Nanobody variants against a DUF465 domain-containing protein

The target was a DUF465 domain-containing protein from Rhodobacterales.

Target sequence: MLVDDKKRKMDRTAVLQVELATMRQQHRDLDMAIDAIHETANPDMLTLQRLKRQKLAIKDEISRLEDEITPDIIA

Starting nanobody, numbered sequentially along the chain: QVQLQESGGGLVQAGDSLRLSCAASGRTSGIGLMGWFRQAPGKEREFVAASASIEIYADSVKGRFTISRNNAKNTVYLQMNSLKPEDTAVYYCVAVTDGSPPDSVVREFKYYWGQGTQVTVSS

Predicted structure:
């Protein structure tokens, strides 16, 4: 492994770990907001559906980042 | 164990601005999200905005309202610009804590609500 390649791979993993932690926090915060909106008797369905879509998109990105970090790095 | 105190409500005219504040006290270290809901007479309480690691807005207030948070003071602010009569409501502050155990599949969110502050926008 070239020195530049090893440094580049290590920098990329550190960036992904920070990004992953950020996205996990955003996902949890969206959960809190969605749950609070559901506590109302007649929630604004347009806002709720938009937040649920955003939550799903973040979950998909979390999964992509987890796949990039974990199996190939370990092996 | 979290107490919330809203302030900043009042009577204004259409087109005016108003800034709401909500200060949290008590066991505030566990608060993940703070935000605002509102309830107009004869209507159900509706979401307005929330601040956490991201800022979230209801579509009806995007571009007019701005939420911000001072974590050191455990205070959330709602800057309301270009107010309309339709914004007339009691505005309630909310704080959400997550008491879920790390490995739990059951979400244990706990909600704390303020007593509300009246905002009245006359035409």
């Amino acid at each position: 492994m070239l020195v530049d390649d090893k440094k580049r791979k290590m920098d990329r993993t550190a960036v992904l770990q920070v990004e992953l932690a950020t996205m996990r926090q955003q996902h949890r915060d969206l959960d809190m907001a969605i749950d609070a909106i559901h506590e109302t008797a007649n929630p604004d369905m347009l806002t709720l559906q938009r937040l649920k879509r955003q939550k799903l998109a973040i979950k998909d990105e979390i999964s992509r980042l987890e796949d990039e970090i974990t199996p190939d790095i370990i092996a | 164990q979290v107490q919330l105190q809203e302030s900043g409500g009042g009577l204004v005219q259409a087109g005016d601005s108003l800034r709401l504040s909500c200060a949290a006290s008590g066991r505030t270290s566990g608060i993940g999200l703070m935000g605002w809901f509102r309830q107009a007479p004869g209507k159900e309480r509706e979401f307005v905005a929330a601040s956490a690691s991201i800022e979230i807005y209801a579509d009806s207030v995007k571009g007019r309202f701005t939420i911000s948070r001072n974590n050191a003071k455990n205070t959330v602010y709602l800057q309301m610009n270009s107010l309309k009569p339709e914004d007339t409501a009691v505005y309630y502050c909310v704080a959400v804590t997550d008491g879920s155990p790390p490995d739990s599949v059951v979400r244990e969110f706990k909600y704390y609500w303020g007593q509300g502050t009246q905002v009245t926008v006359s035409s």

All structures and outcomes here come from computed predictions of the interface, not from measurements of affinity.

The first variant, D59→E + D98→A, was predicted to be tolerated. In the binder's CDR2, the longer E59 kept the salt bridge to target R50 and also lay against L46. In CDR3, A98 gave up the contact with target M32. With no net change, the starting design was retained.

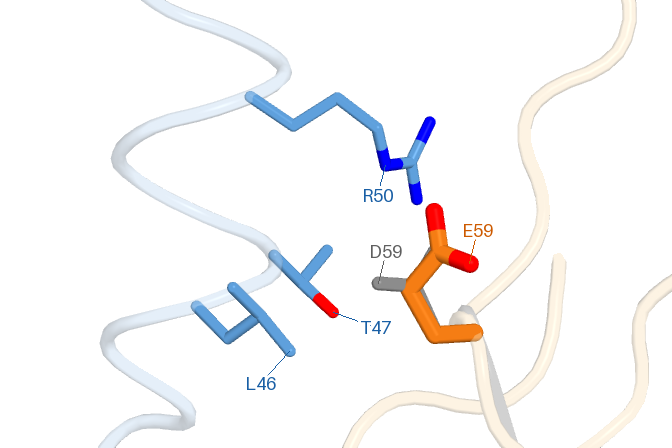
D59→E near target L46, T47 and R50, with the old side chain gray, the new one orange and target residues blue. In every panel, a dashed line is a polar contact in that particular model; the text follows the consensus of the predictions, so the two can differ.

S53→N + R107→K left predicted binding about the same and was not kept. N53 in CDR2 preserved the hydrogen bonds to target D29 and reached Q25. K107 in CDR3 still paired with target D31, but sat near the like charge of K55. Binder D98 lost touch with target M32.

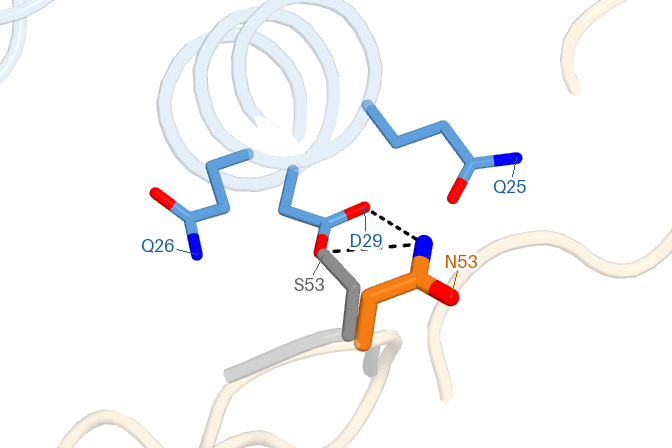
S53→N with target Q25, Q26 and D29.

I56→M made the nanobody less likely to bind, by the model. I56 in CDR2 had rested on the hydrophobic target residues L30 and L51. Methionine is also nonpolar, but the variant could not be placed reliably, so the cause remained unclear.

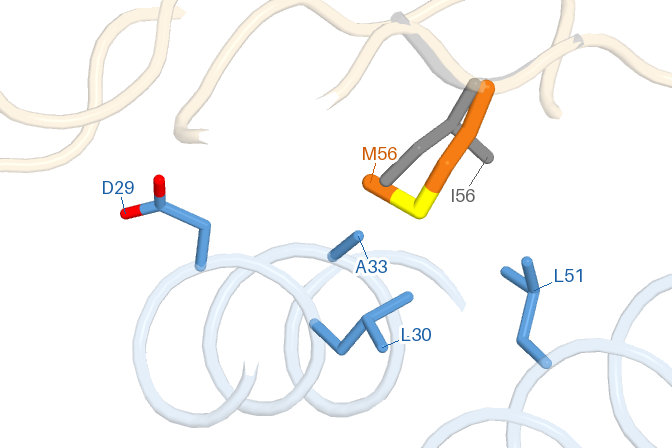
I56→M laid onto the earlier design's pose, with target D29, L30, A33 and L51.

I54→V + D98→G was predicted to be damaging. I54 in CDR2 had contacted target Q26 and L30, and D98 had contacted M32. Both replacements were smaller and may have covered less surface, although the binding arrangement was too uncertain to show this.

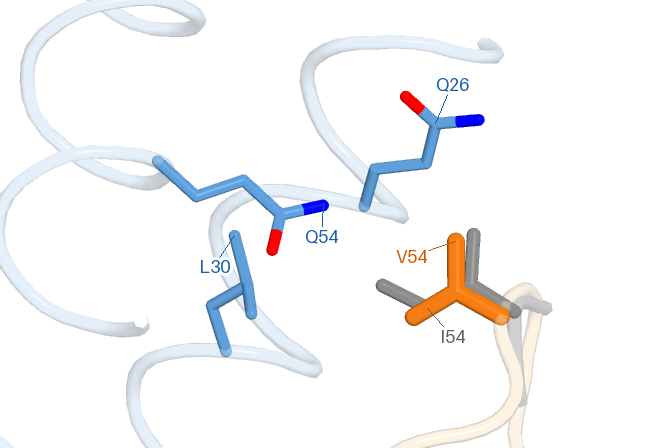
I54→V with target Q26, L30 and Q54.

The model also disfavored S53→K + R107→N, and gave no dependable structure for it. Asparagine could not reproduce the salt bridge from R107 to target D31, and the long lysine may have disturbed the hydrogen bonds at target D29.

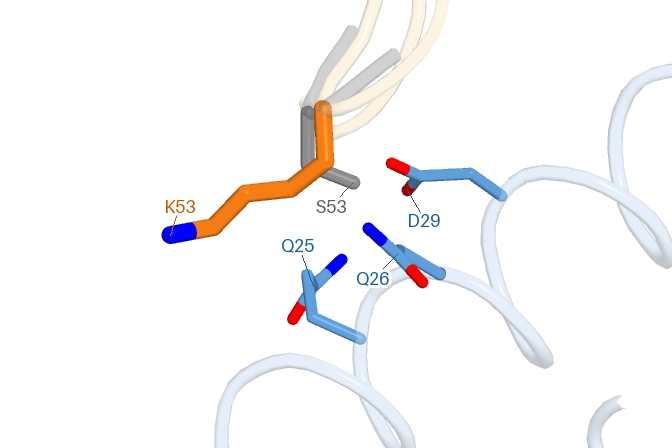
S53→K with target Q25, Q26 and D29.

D98→W alone lowered the predicted likelihood of binding. Since a variant with alanine here had been tolerated, the bulk of tryptophan beside target M32 was a more plausible cause than the lost charge. The complex was too poorly defined to confirm this.

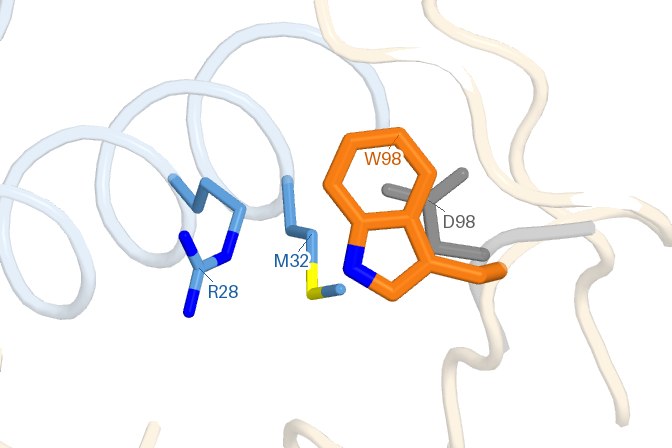
D98→W with target R28 and M32.

A52→S + R107→F was likewise predicted to be damaging, with the nanobody's position unresolved. Serine added a hydroxyl where A52 in CDR2 fitted against target D29, and phenylalanine removed the positive charge facing target D31. Either could have been responsible.

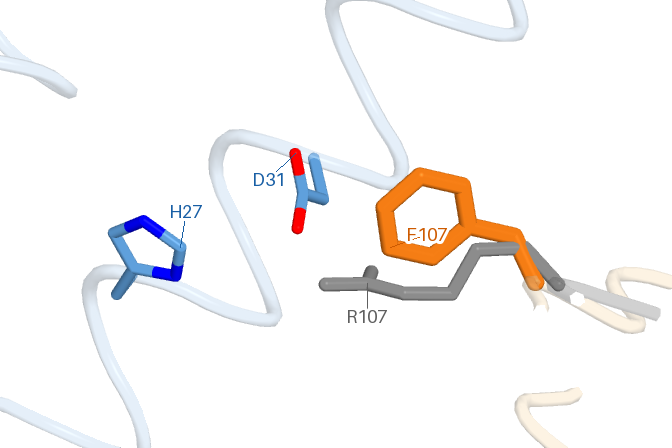
R107→F laid onto the earlier design's pose, with target H27 and D31.

With S53→L + D98→E, binding became less likely in the model. Leucine lacked the hydroxyl that S53 could offer target D29, while glutamate lengthened the acidic side chain beside target M32. No reliable geometry emerged to distinguish these effects.

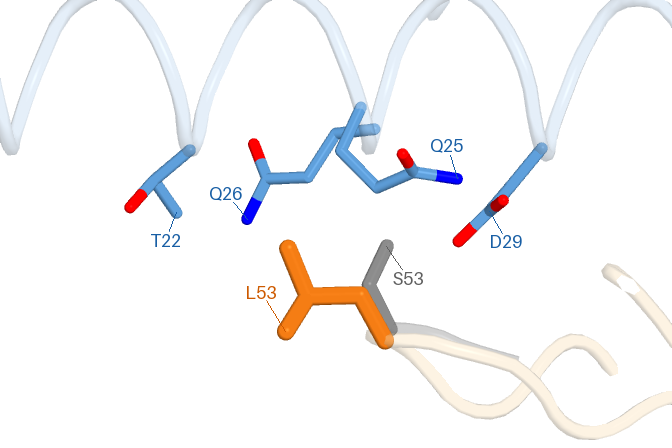
S53→L with target T22, Q25, Q26 and D29.

F109→R + Y111→K was predicted to be strongly advantageous and became the best design so far. The two CDR3 aromatics had lain along an acidic stretch of target helix, F109 against D31, M32 and D35, and Y111 against D35, A36 and E39, with a hydrogen bond to D35. R109 stayed against D31 and M32 while forming salt bridges to D31 and D35. K111 stayed against A36 and paired with E39. Complementary charge probably explained the gain, which belonged to the two substitutions jointly.

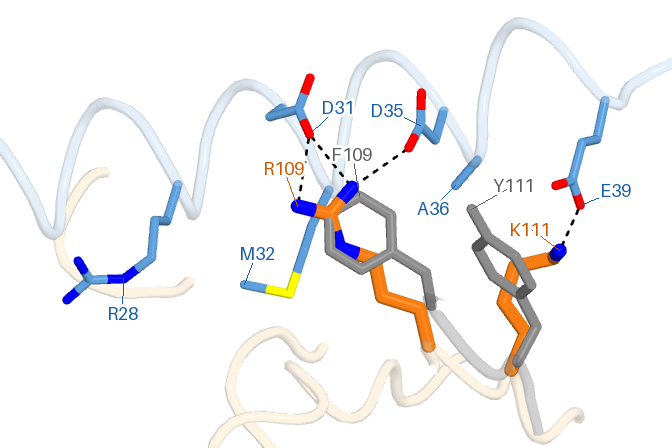
F109→R + Y111→K with target R28, D31, M32, D35, A36 and E39.

Adding V96→I made binding more likely, by the model, and this substitution was carried forward. Both side chains contacted target M32 from CDR3. The extra carbon of isoleucine may have fitted more closely against the nonpolar methionine.

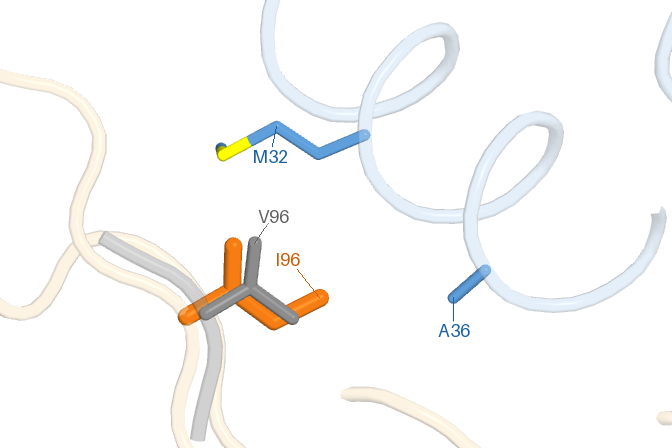
V96→I with target M32 and A36.

G32→S + T97→V was neutral in the prediction and was not adopted. In CDR1, S32 settled against target M32, which glycine had only grazed. In CDR3, V97 lost the marginal M32 contact of threonine, and framework F47 no longer rested on target T47.

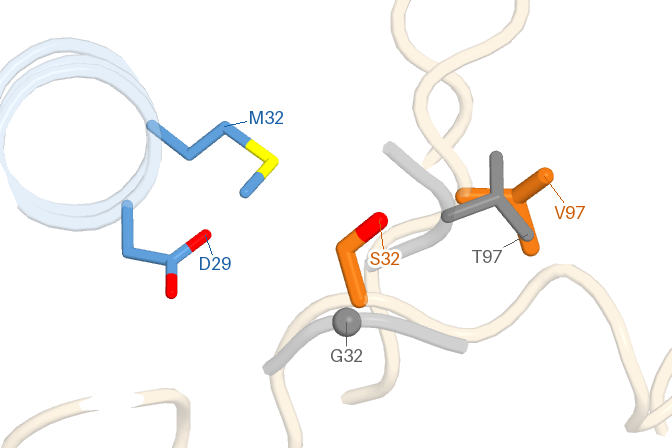
G32→S + T97→V with target D29 and M32.

I54→V + Y57→N was less likely to bind than the best design so far, by the model. V54 still met target Q26 and L30, and N57 in CDR2 kept the backbone hydrogen bond to target R50. The contacts therefore did not explain the decline, although both variants containing V54 had now fared worse.

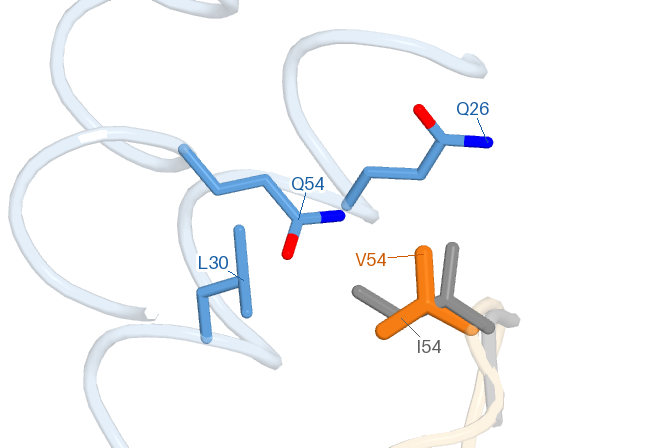
I54→V with target Q26, L30 and Q54.

The prediction for I54→D + D98→T was severely damaging, and no trustworthy complex was obtained. D98 had touched target M32 and lain near the like charge of D29. Any relief from removing that charge may have been outweighed by placing aspartate at position 54, against the hydrophobic target L30.

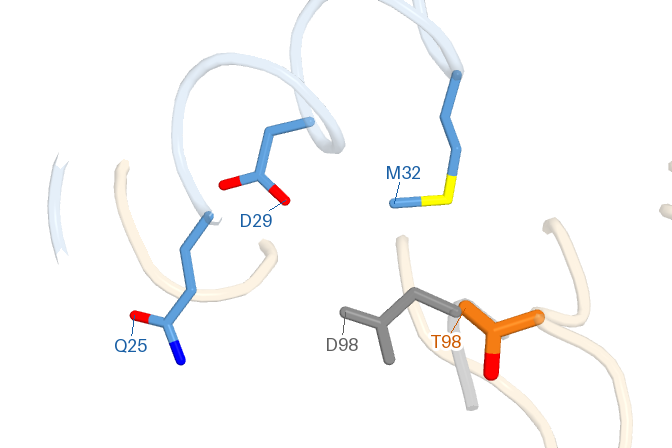
D98→T with target Q25, D29 and M32.

I54→L + I56→M was predicted to be advantageous and became the best design so far. L54 maintained the contacts with target Q26 and L30, while M56 kept L30 and L51 and extended to A33, suggesting fuller coverage of this nonpolar patch. I56→M alone had been unfavorable in the starting design, so its effect apparently depended on L54, the intervening CDR3 substitutions, or both.

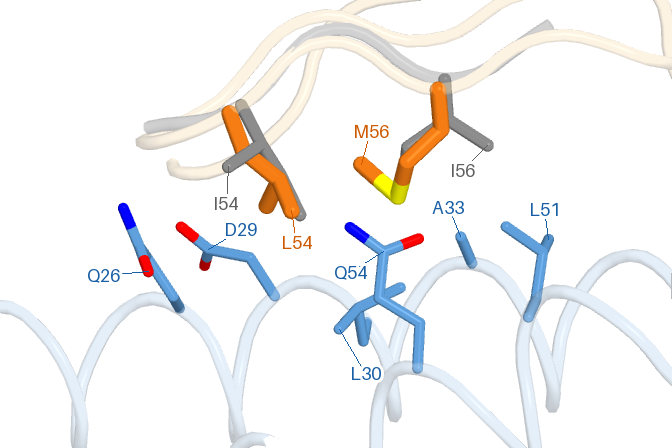
I54→L + I56→M with target Q26, D29, L30, A33, L51 and Q54.

A58→W made the nanobody far less likely to bind, by the model. A58 in CDR2 had only brushed target D44, T47 and R50. Tryptophan lay against D44 and hydrogen-bonded to it, but neighboring binder D59 lost a contact with target L46. The large ring may have displaced this part of the loop.

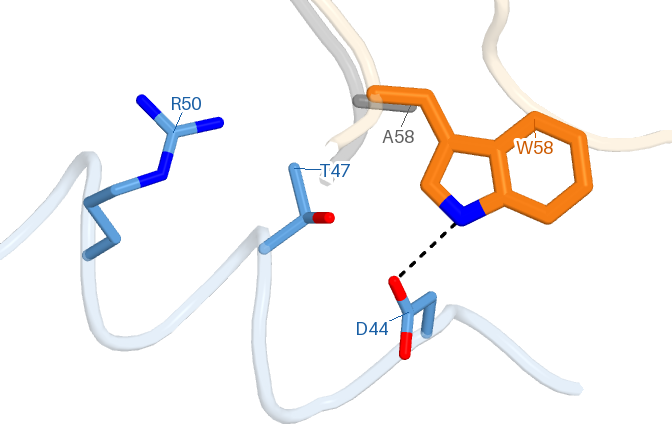
A58→W with target D44, T47 and R50.

A58→Q + K111→Y also brought a large predicted loss. Q58 remained as peripheral as alanine, and framework E44 gained a contact with target N42. Y111 touched target A36 but could not replace the salt bridge to E39, which seemed the likelier cause.

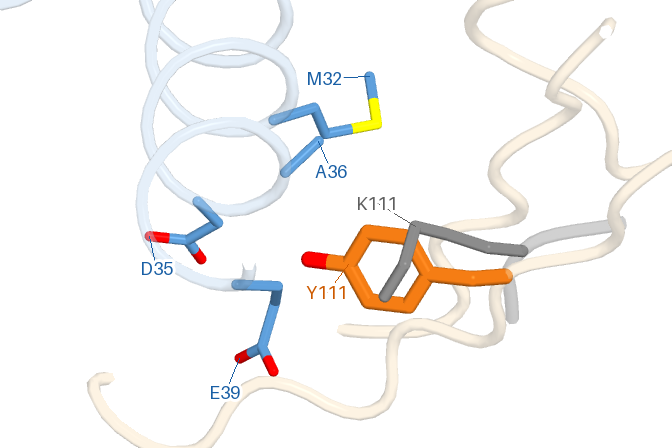
K111→Y with target M32, D35, A36 and E39.

Y57→L + G99→N was predicted to be tolerated but offered no gain, and was not kept. L57 preserved the hydrogen bond to target R50, as expected for a backbone interaction, and CDR3 position 99 made no consistent target contact in either form. Binder R107 formed salt bridges to target D31 and D35 that the best design so far lacked.

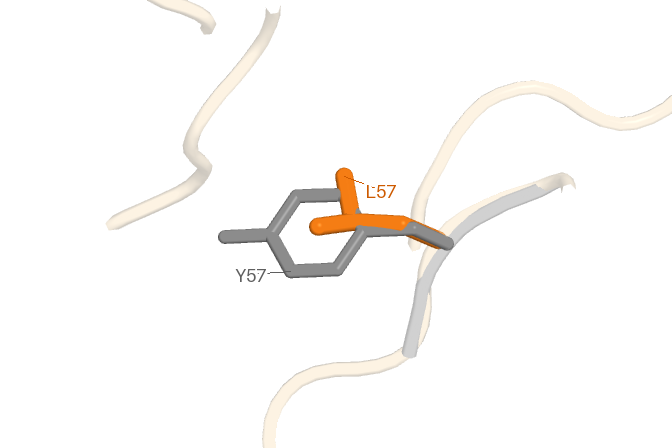
Y57→L, with no target residue close enough to be drawn.

Restoring both original aromatics with R109→F + K111→Y was strongly damaging in the model. F109 again lay on target D31, M32 and D35, and Y111 hydrogen-bonded to D35 and the backbone of A36. The salt bridges from these positions to D31, D35 and E39 disappeared, as did the contact between binder D59 and target L46. This supported the inference that the acidic stretch favored positive charge over aromatic packing.

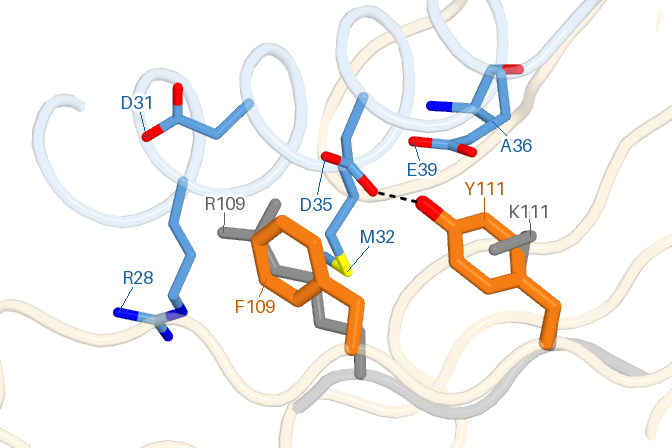
R109→F + K111→Y with target R28, D31, M32, D35, A36 and E39.

S53→Y + K111→Y was much less likely to bind, by the model. Y53 kept the backbone hydrogen bond to target D29 and touched Q25, but lost serine's side-chain bond to D29 and its interactions with Q26. Y111 lay against target A36 and E39 without a salt bridge. Binder L54 and M56 gained contacts with target D29, while D98 parted from M32. Losses at either substituted position could have contributed.

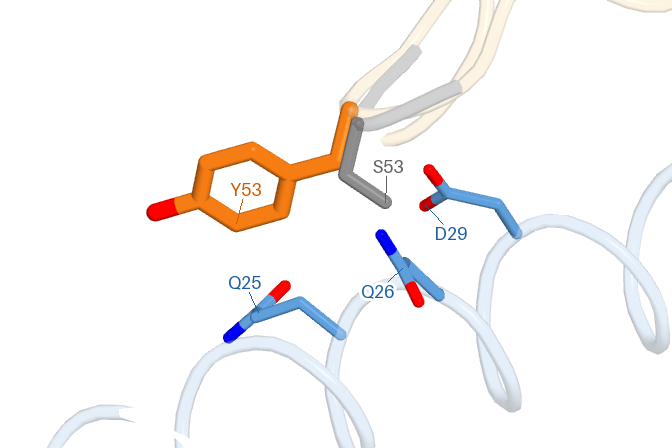
S53→Y with target Q25, Q26 and D29.

The best design overall carried I54→L + I56→M + V96→I + F109→R + Y111→K. It had a confidently modelled interface and was predicted to be far more likely to bind than the starting nanobody.

Final sequence: QVQLQESGGGLVQAGDSLRLSCAASGRTSGIGLMGWFRQAPGKEREFVAASASLEMYADSVKGRFTISRNNAKNTVYLQMNSLKPEDTAVYYCVAITDGSPPDSVVRERKKYWGQGTQVTVSS

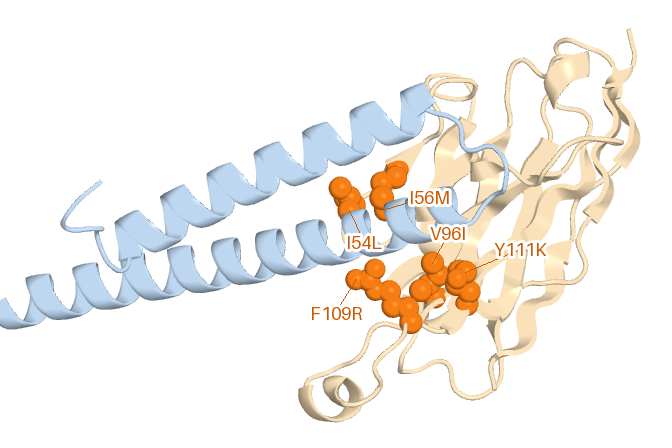
The final complex, with the target pale blue, the binder pale orange and side chains that differ from the start as orange spheres.

Against this target, the predictions chiefly favored positive side chains facing the acidic D31, D35 and E39, supplied together by binder R109 and K111. They also favored nonpolar coverage of the adjacent surface, with binder I96 on target M32 and the L54 and M56 pair over target L30, A33 and L51. Binder position 53 appeared to suit a compact hydrogen-bonding residue, serine or asparagine, facing target D29, and position 59 an acid facing target R50. Binder L33, F37 and F47 provided further packing on target M32, A33, A36, I37, T40 and T47, but were never varied.

The predictions argued against tryptophan at binder positions 58 and 98. They also disfavored every variant that returned K111 to tyrosine, put valine or aspartate at 54, put lysine, leucine or tyrosine at 53, or removed the charge at 107, although each of these came with a second substitution. Added contacts did not reliably improve predicted binding, and the largest gain came from matching the target's charge.